Engineer: This site on an HD domain protein mixes nonpolar and aromatic side chains with charged and polar groups. How does a nanobody cover the greasy parts without stripping water from polar groups that then have no partner?

The target sequence: MNTNALVKDTLFKMIRYFGNDVKRINHAMKVHTFAKAIGESETISDNQLQLLEVAAILHDIGIKESERKYNSSSGTHQEIEGPPIARELLSDFQLESEIVDRICYLIGNHHTYSNVDGIDFQILIEADLLVNIFEDSLSEQAIKLLKEKYFKTKAGIVILECMYGVH

The starting nanobody: EVQLVESGGGLVQTGGSLRLSCTASGSMNIFYKMGWYRQVPGTQYELVAGIDNGGSTNYEDSVKGRFTISRDNAKNTLYLQMNSLKPEDTGMYYCAGWLLRFLLLSWGQGTQVTVSS

Computed backbone of the complex, before any changes:
């Protein structure tokens, strides 16, 4: 897998944006790594993979502004604040507007699971869940239910089962 | 799925008390947090009270000091004790449970609370 400048530069923009909020940076990096691994294992196109990697790096970018404006990190507030920030951070790249729109759509809906509309969205959800399971200290029962309801990719399921011993 | 069933609603006079119960079909330990919402039909849902898995509680300002949320994991039941009820507390009350900070897993059909003047 070749690293490209877009993904690297996006990562640095995310790090600079969060600054000393190391917890948010580490969360984003873990989600990115899982999203990349799942995406490569599910053999999505190179273009879809690049889009997914950028969306994963930036998926929580709205949380800082959400906390400032609303004293809240709720999913709804993050989904409102994330897209404009991502659009600004991506503005230096010469990306097609359709690509930026899709990234912003993923960011603006990443906690809304009712109408997942593509493999890129599905992979992002699974990657984010893999990290949140540990961060929220979910019980074995909760992990099994989460697997049943929200995990669909073969690679995502394999990773979850290996990490948590659920079958 | 884990189902939530509310009970304990009814008609009560101003100043009265009610205790709502919410029974889960499975272990409540699955939930990262739980809470009570209320709604006047055709309006937005309003979070009344919440409790996380560590026992921390939060309340909407208009009910602080009057309402108390609690949970009994052994009985698989979430409670809302409502004291000093006012007509503006009238509404349909729903129990809700989240699997993650942001992921609503379950909510019930609701129980009606009517506070007469």
């Amino acid at each position: 897998m070749n690293t490209n400048a877009l993904v690297k530069d996006t990562l640095f923009k995310m790090i600079r944006y969060f600054g000393n909020d190391v917890k948010r940076i580490n969360h984003a990096m873990k989600v990115h790594t899982f999203a990349k691994a799942i995406g490569e294992s599910e053999t999505i196109s190179d273009n879809q993979l690049q889009l997914l990697e950028v969306a994963a790096i930036l998926h929580d970018i709205g949380i800082k502004e959400s906390e400032r404006k609303y004293n809240s990190s709720s999913g709804t507030h993050q989904e409102i604040e994330g897209p404009p920030i991502a659009r600004e951070l991506l503005s230096d790249f010469q990306l097609e507007s359709e690509i930026v729109d899709r990234i912003c759509y993923l960011i603006g809906n990443h906690h809304t699971y009712s109408n997942v509309d593509g493999i890129d969205f599905q992979i992002l959800i699974e990657a984010d869940l893999l990290v949140n399971i540990f961060e929220d200290s979910l019980s074995e029962q909760a992990i099994k239910l989460l697997k049943e309801k929200y995990f669909k990719t073969k690679a995502g399921i394999v990773i979850l089962e290996c990490m948590y011993g659920v079958h | 799925e884990v189902q939530l069933v509310e009970s304990g609603g009814g008609l009560v006079q101003t100043g009265g008390s009610l205790r709502l119960s919410c029974t889960a079909s499975g272990s409540m330990n699955i939930f990262y947090k739980m809470g009570w919402y209320r709604q006047v039909p055709g309006t937005q849902y309003e979070l009344v009270a919440g409790i996380d898995n560590g026992g921390s509680t939060n309340y909407e300002d208009s009910v602080k000091g009057r309402f108390t949320i609690s949970r009994d994991n052994a009985k698989n039941t979430l409670y809302l004790q409502m004291n000093s009820l006012k007509p503006e507390d009238t509404g349909m009350y729903y129990c809700a449970g989240w699997l993650l900070r942001f992921l609503l897993l379950s909510w019930g059909q609701g129980t009606q609370v009517t506070v007469s003047s």

Analyst: That depends on which side chain goes where. All structures and outcomes here are computed, and none has been checked at the bench. Numbering runs sequentially along each chain, without an antibody scheme.

Engineer: What does N29Y do in the binder's CDR1?

Analyst: N29 only grazes target S139. Predicted binding is about the same with tyrosine, so the parent sequence, the best design so far, stays. Y29 also just brushes S139, apparently leaving its ring little to do.

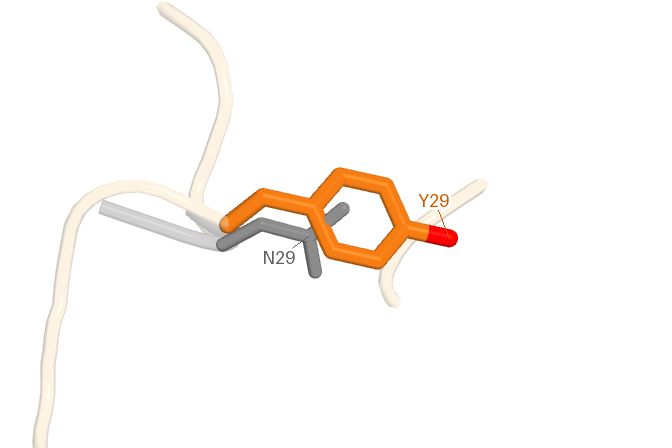
N29Y, with the old side chain gray and the new one orange; target residues, blue in close-ups, are too distant to be drawn here. Dashes in these pictures mark polar contacts in a single prediction; the text follows the consensus of the predictions, so the two can differ.

Engineer: And L105M, in CDR3?

Analyst: L105 rests against target L145 and K149. Predicted binding is weaker, and leucine stays. The variant has no reliable pose, so its contacts cannot explain the loss.

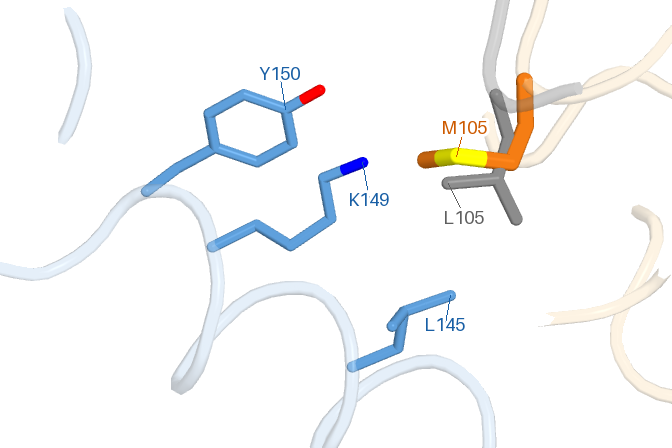
L105M with target L145, K149 and Y150.

Engineer: What about L103I in the same loop?

Analyst: L103 lies against target Y113 and Y150. Predicted affinity increases, and I103 enters the parent sequence. It touches the same tyrosines, but hydrogen bonds appear from the binder's N29 backbone to target S139, and from binder N53 to the target backbone at D136 and S137. Binder R101 loses a backbone hydrogen bond with D136. Branching nearer the main chain may subtly reseat the binder.

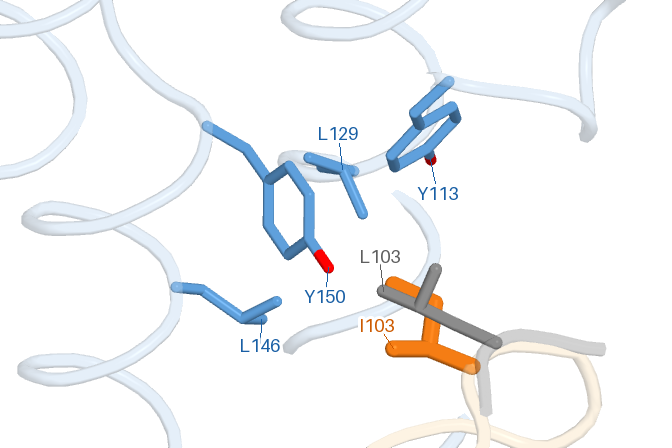
L103I with target Y113, L129, L146 and Y150.

Engineer: How does Y32D fare in CDR1?

Analyst: Y32 covers target D136 and L138. The predicted loss is large, and the change is dropped. No dependable structure emerges, but removing the ring and putting a negative charge near D136 could both hurt.

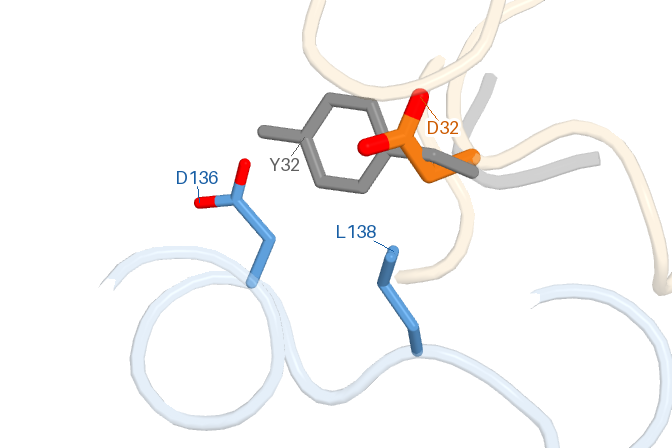
Y32D with target D136 and L138.

Engineer: What happens with L99M in CDR3?

Analyst: L99 meets A142, L145 and L146 on a target helix. Computed binding goes down sharply, so leucine remains. The variant's placement is uncertain; perhaps flexible, unbranched methionine fits this nonpolar patch less well.

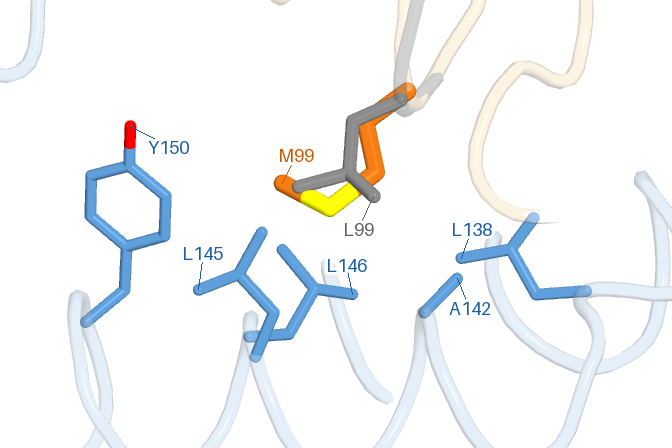
L99M with target L138, A142, L145, L146 and Y150.

Engineer: And N29T in CDR1?

Analyst: N29 now hydrogen-bonds to target S139 through its backbone. Predicted affinity hardly moves, and the parent sequence stands. Threonine keeps that bond, which needs no particular side chain, although binder N53 loses its bond to target S137.

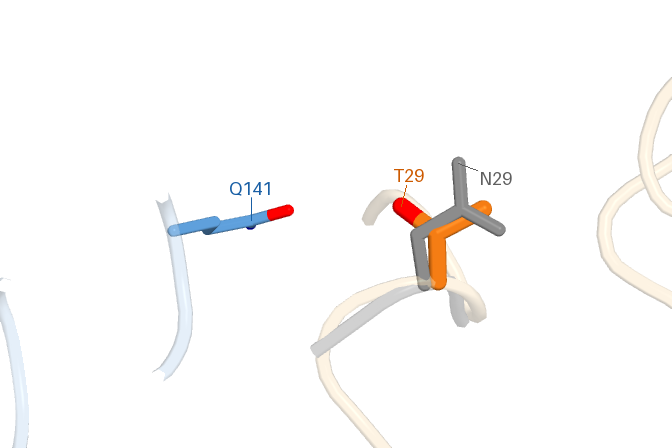
N29T with target Q141.

Engineer: What does L100K do in CDR3?

Analyst: L100 sits among target N132, D136, L138 and L146. Lysine is strongly disfavored by the calculation and is discarded. There is no trustworthy pose, but burying a charge beside two leucines may cost more than attraction to D136 repays.

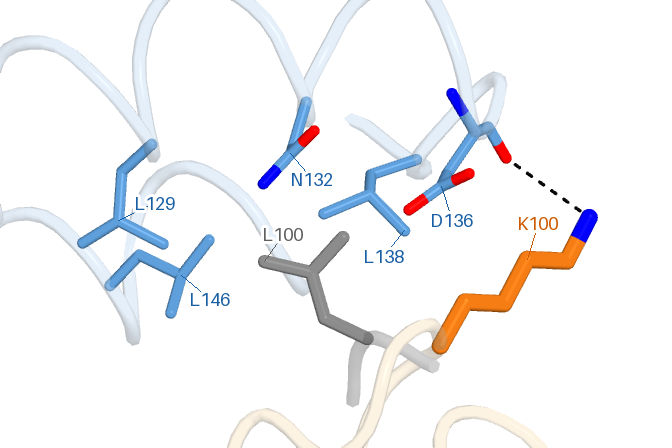
L100K with target L129, N132, D136, L138 and L146.

Engineer: How about I30V in CDR1?

Analyst: I30 touches target Q141 and A142. Computed binding stays roughly level, so isoleucine remains. Valine contacts A142 and L145, perhaps trading one small contact for another. Binder N53 loses both bonds to the target backbone, suggesting that they contribute little.

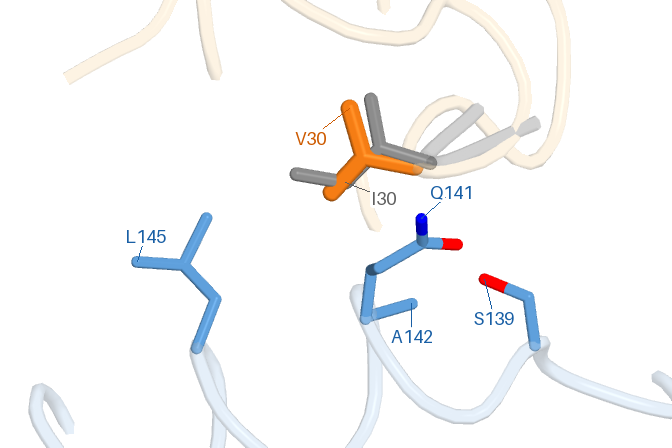
I30V with target S139, Q141, A142 and L145.

Engineer: What does L105M do with I103 in place?

Analyst: Here L105 leans on target L145 alone. Predicted binding is much weaker, and the change is rejected. Methionine again yields no reliable pose, leaving the cause unresolved.

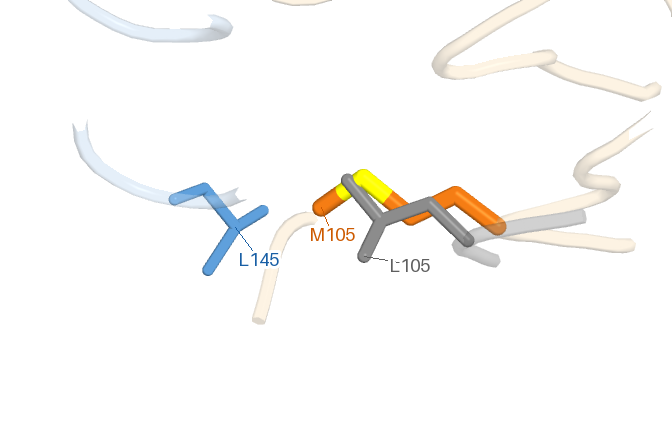
L105M with target L145.

Engineer: And G54R, in CDR2?

Analyst: G54 has no consistent contact with the target. This trial brings a large predicted gain, and R54 joins the parent sequence. Arginine hydrogen-bonds to target S137 and the backbone of E135. Meanwhile binder L100 loses contact with target N132 and D136, and binder R101 loses its bond to N132. A long, positive side chain plausibly suits the acidic stretch at E135 and D136.

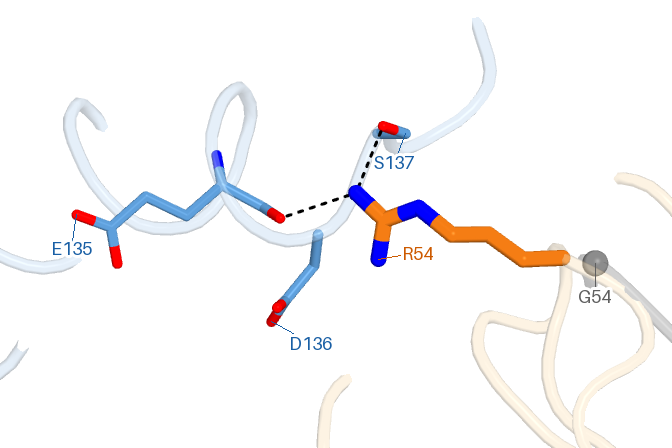
G54R with target E135, D136 and S137.

Engineer: How does L99M behave alongside R54?

Analyst: L99 still contacts target A142, L145 and L146. Predicted affinity decreases steeply, so leucine stays. Methionine keeps L145 and L146 but misses A142, while binder L100 regains target D136. Leucine's fork may span this helix face in a way that a linear chain cannot.

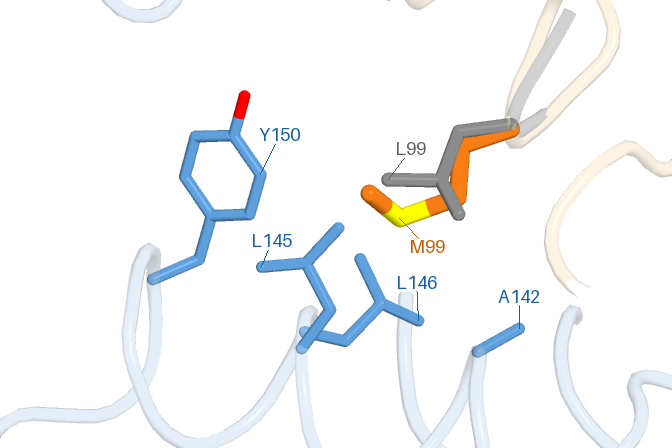
L99M with target A142, L145, L146 and Y150.

Engineer: What about F102L in CDR3?

Analyst: F102 lies against target H111 and Y113. The calculation strongly disfavors leucine, and it is not kept. L102 touches target G75 and H111 but loses Y113. A broad, flat ring probably bridges the two target rings better.

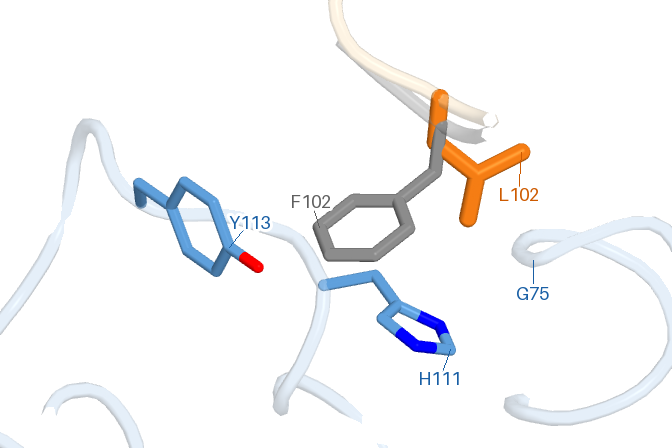
F102L with target G75, H111 and Y113.

Engineer: And L105Y?

Analyst: L105 is in contact with target L145. Computed binding goes down, leaving the parent sequence as it is. Tyrosine still touches L145, but binder L99 loses target A142, while binder L100 regains target N132 and D136. A differently shaped side chain here may shift the loop.

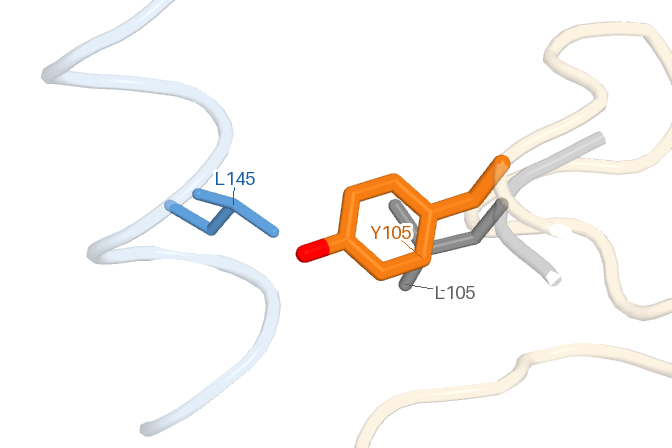
L105Y with target L145.

Engineer: What comes of F102Y?

Analyst: F102 spans target H111 and Y113. Predicted binding is stronger, and Y102 is carried forward. Tyrosine preserves both contacts and adds a hydrogen bond to Y113. The likely benefit is a polar link gained without giving up the ring.

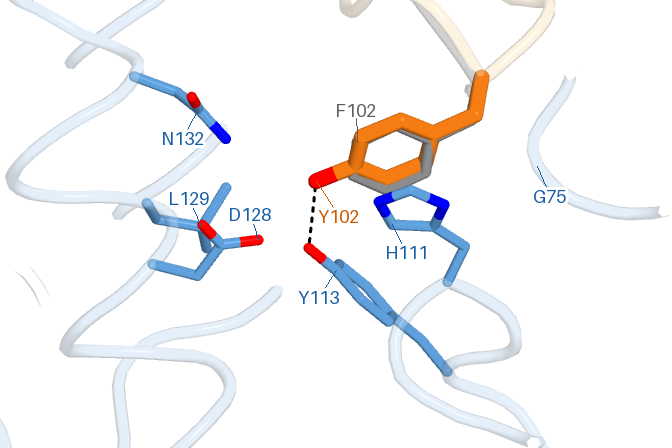
F102Y with target G75, H111, Y113, D128, L129 and N132.

Engineer: How does L105K fare?

Analyst: L105 still rests on target L145. The result is a predicted loss, so leucine is retained. Lysine gives up that packing and comes close to target K149, where the two positive charges probably repel.

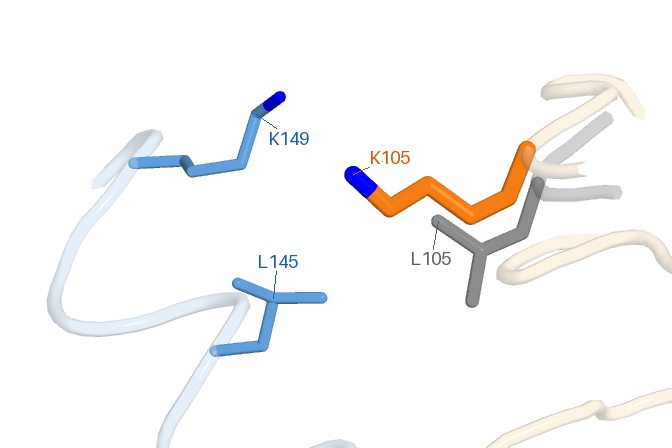
L105K with target L145 and K149.

Engineer: What about I103Q in CDR3?

Analyst: I103 contacts target Y113 and Y150. Predicted affinity is essentially unchanged, and isoleucine stays. Glutamine keeps Y113, loses Y150 and hydrogen-bonds to the target's H111 backbone. Binder L100 picks up Y113, while binder Y102 exchanges its packing and bond with Y113 for contact with target S74 and G75. These trades seem to cancel.

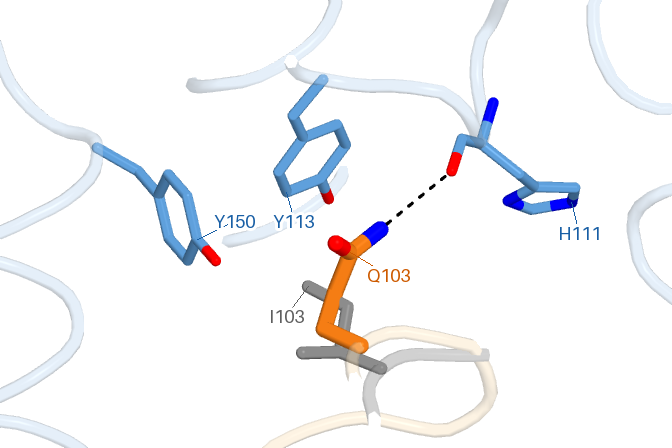
I103Q with target H111, Y113 and Y150.

Engineer: And R54K in CDR2?

Analyst: In this parent sequence, R54 hydrogen-bonds to target S137. Computed binding holds about steady, and arginine remains. Lysine only skims target E135 and S137, so that bond seems dispensable. The shared positive charge, or simply replacing flexible glycine, may matter more.

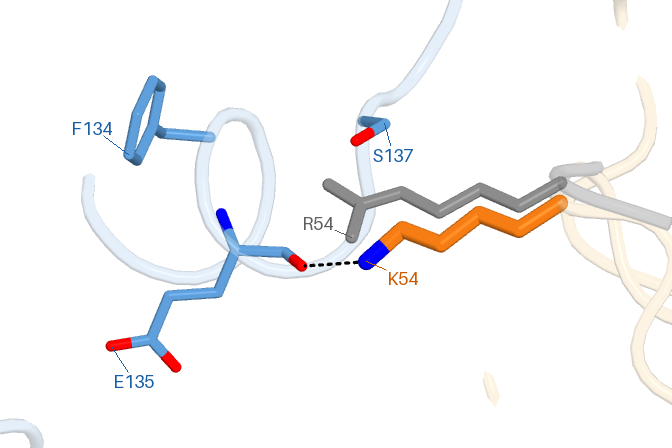
R54K with target F134, E135 and S137.

Engineer: What does L99M do with Y102 present?

Analyst: L99 sits against target A142, L145 and L146. There is a large predicted loss, and leucine is kept. Methionine again misses A142, and binder L100 trades target L129 and L146 for L138. This suggests that shape matters here beyond being nonpolar.

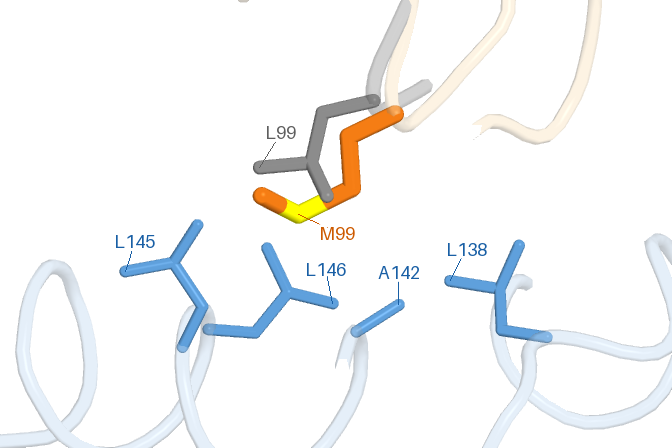
L99M with target L138, A142, L145 and L146.

Engineer: Which design comes out best overall?

Analyst: The one carrying L103I, G54R and F102Y. Its predicted binding is much stronger than the starting nanobody's, and its interface is modelled with confidence.

Its sequence: EVQLVESGGGLVQTGGSLRLSCTASGSMNIFYKMGWYRQVPGTQYELVAGIDNRGSTNYEDSVKGRFTISRDNAKNTLYLQMNSLKPEDTGMYYCAGWLLRYILLSWGQGTQVTVSS

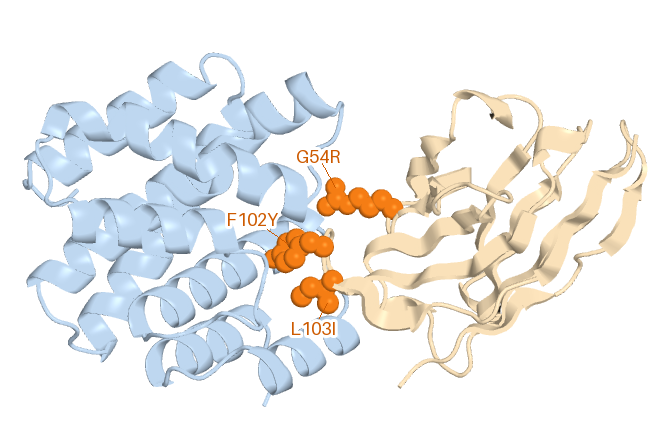
The whole final complex, with the target pale blue, the binder pale orange and the side chains changed by L103I, G54R and F102Y as orange spheres.

Engineer: So what does this target want from a binder?

Analyst: The predictions favor a closely fitted, largely nonpolar CDR3. That means leucine at binder position 99 against target A142, L145 and L146, at 100 against L129 and L146, and at 105 against L145. Position 102 does best with a ring against target H111 and Y113, tyrosine ahead of phenylalanine. At 103, isoleucine is favored over leucine, with glutamine comparable to isoleucine through different contacts.

Around that core, they favor arginine or lysine at binder position 54, near target E135 and S137, and keeping Y32 over target D136 and L138. Binder R101 forms a modelled salt bridge with D136, though no trial tests its worth. Positions 29 and 30 tolerate the changes tried. The calculations argue against methionine at 99 or 105, lysine at 100 or 105, tyrosine at 105, aspartate at 32 and leucine in place of the ring at 102.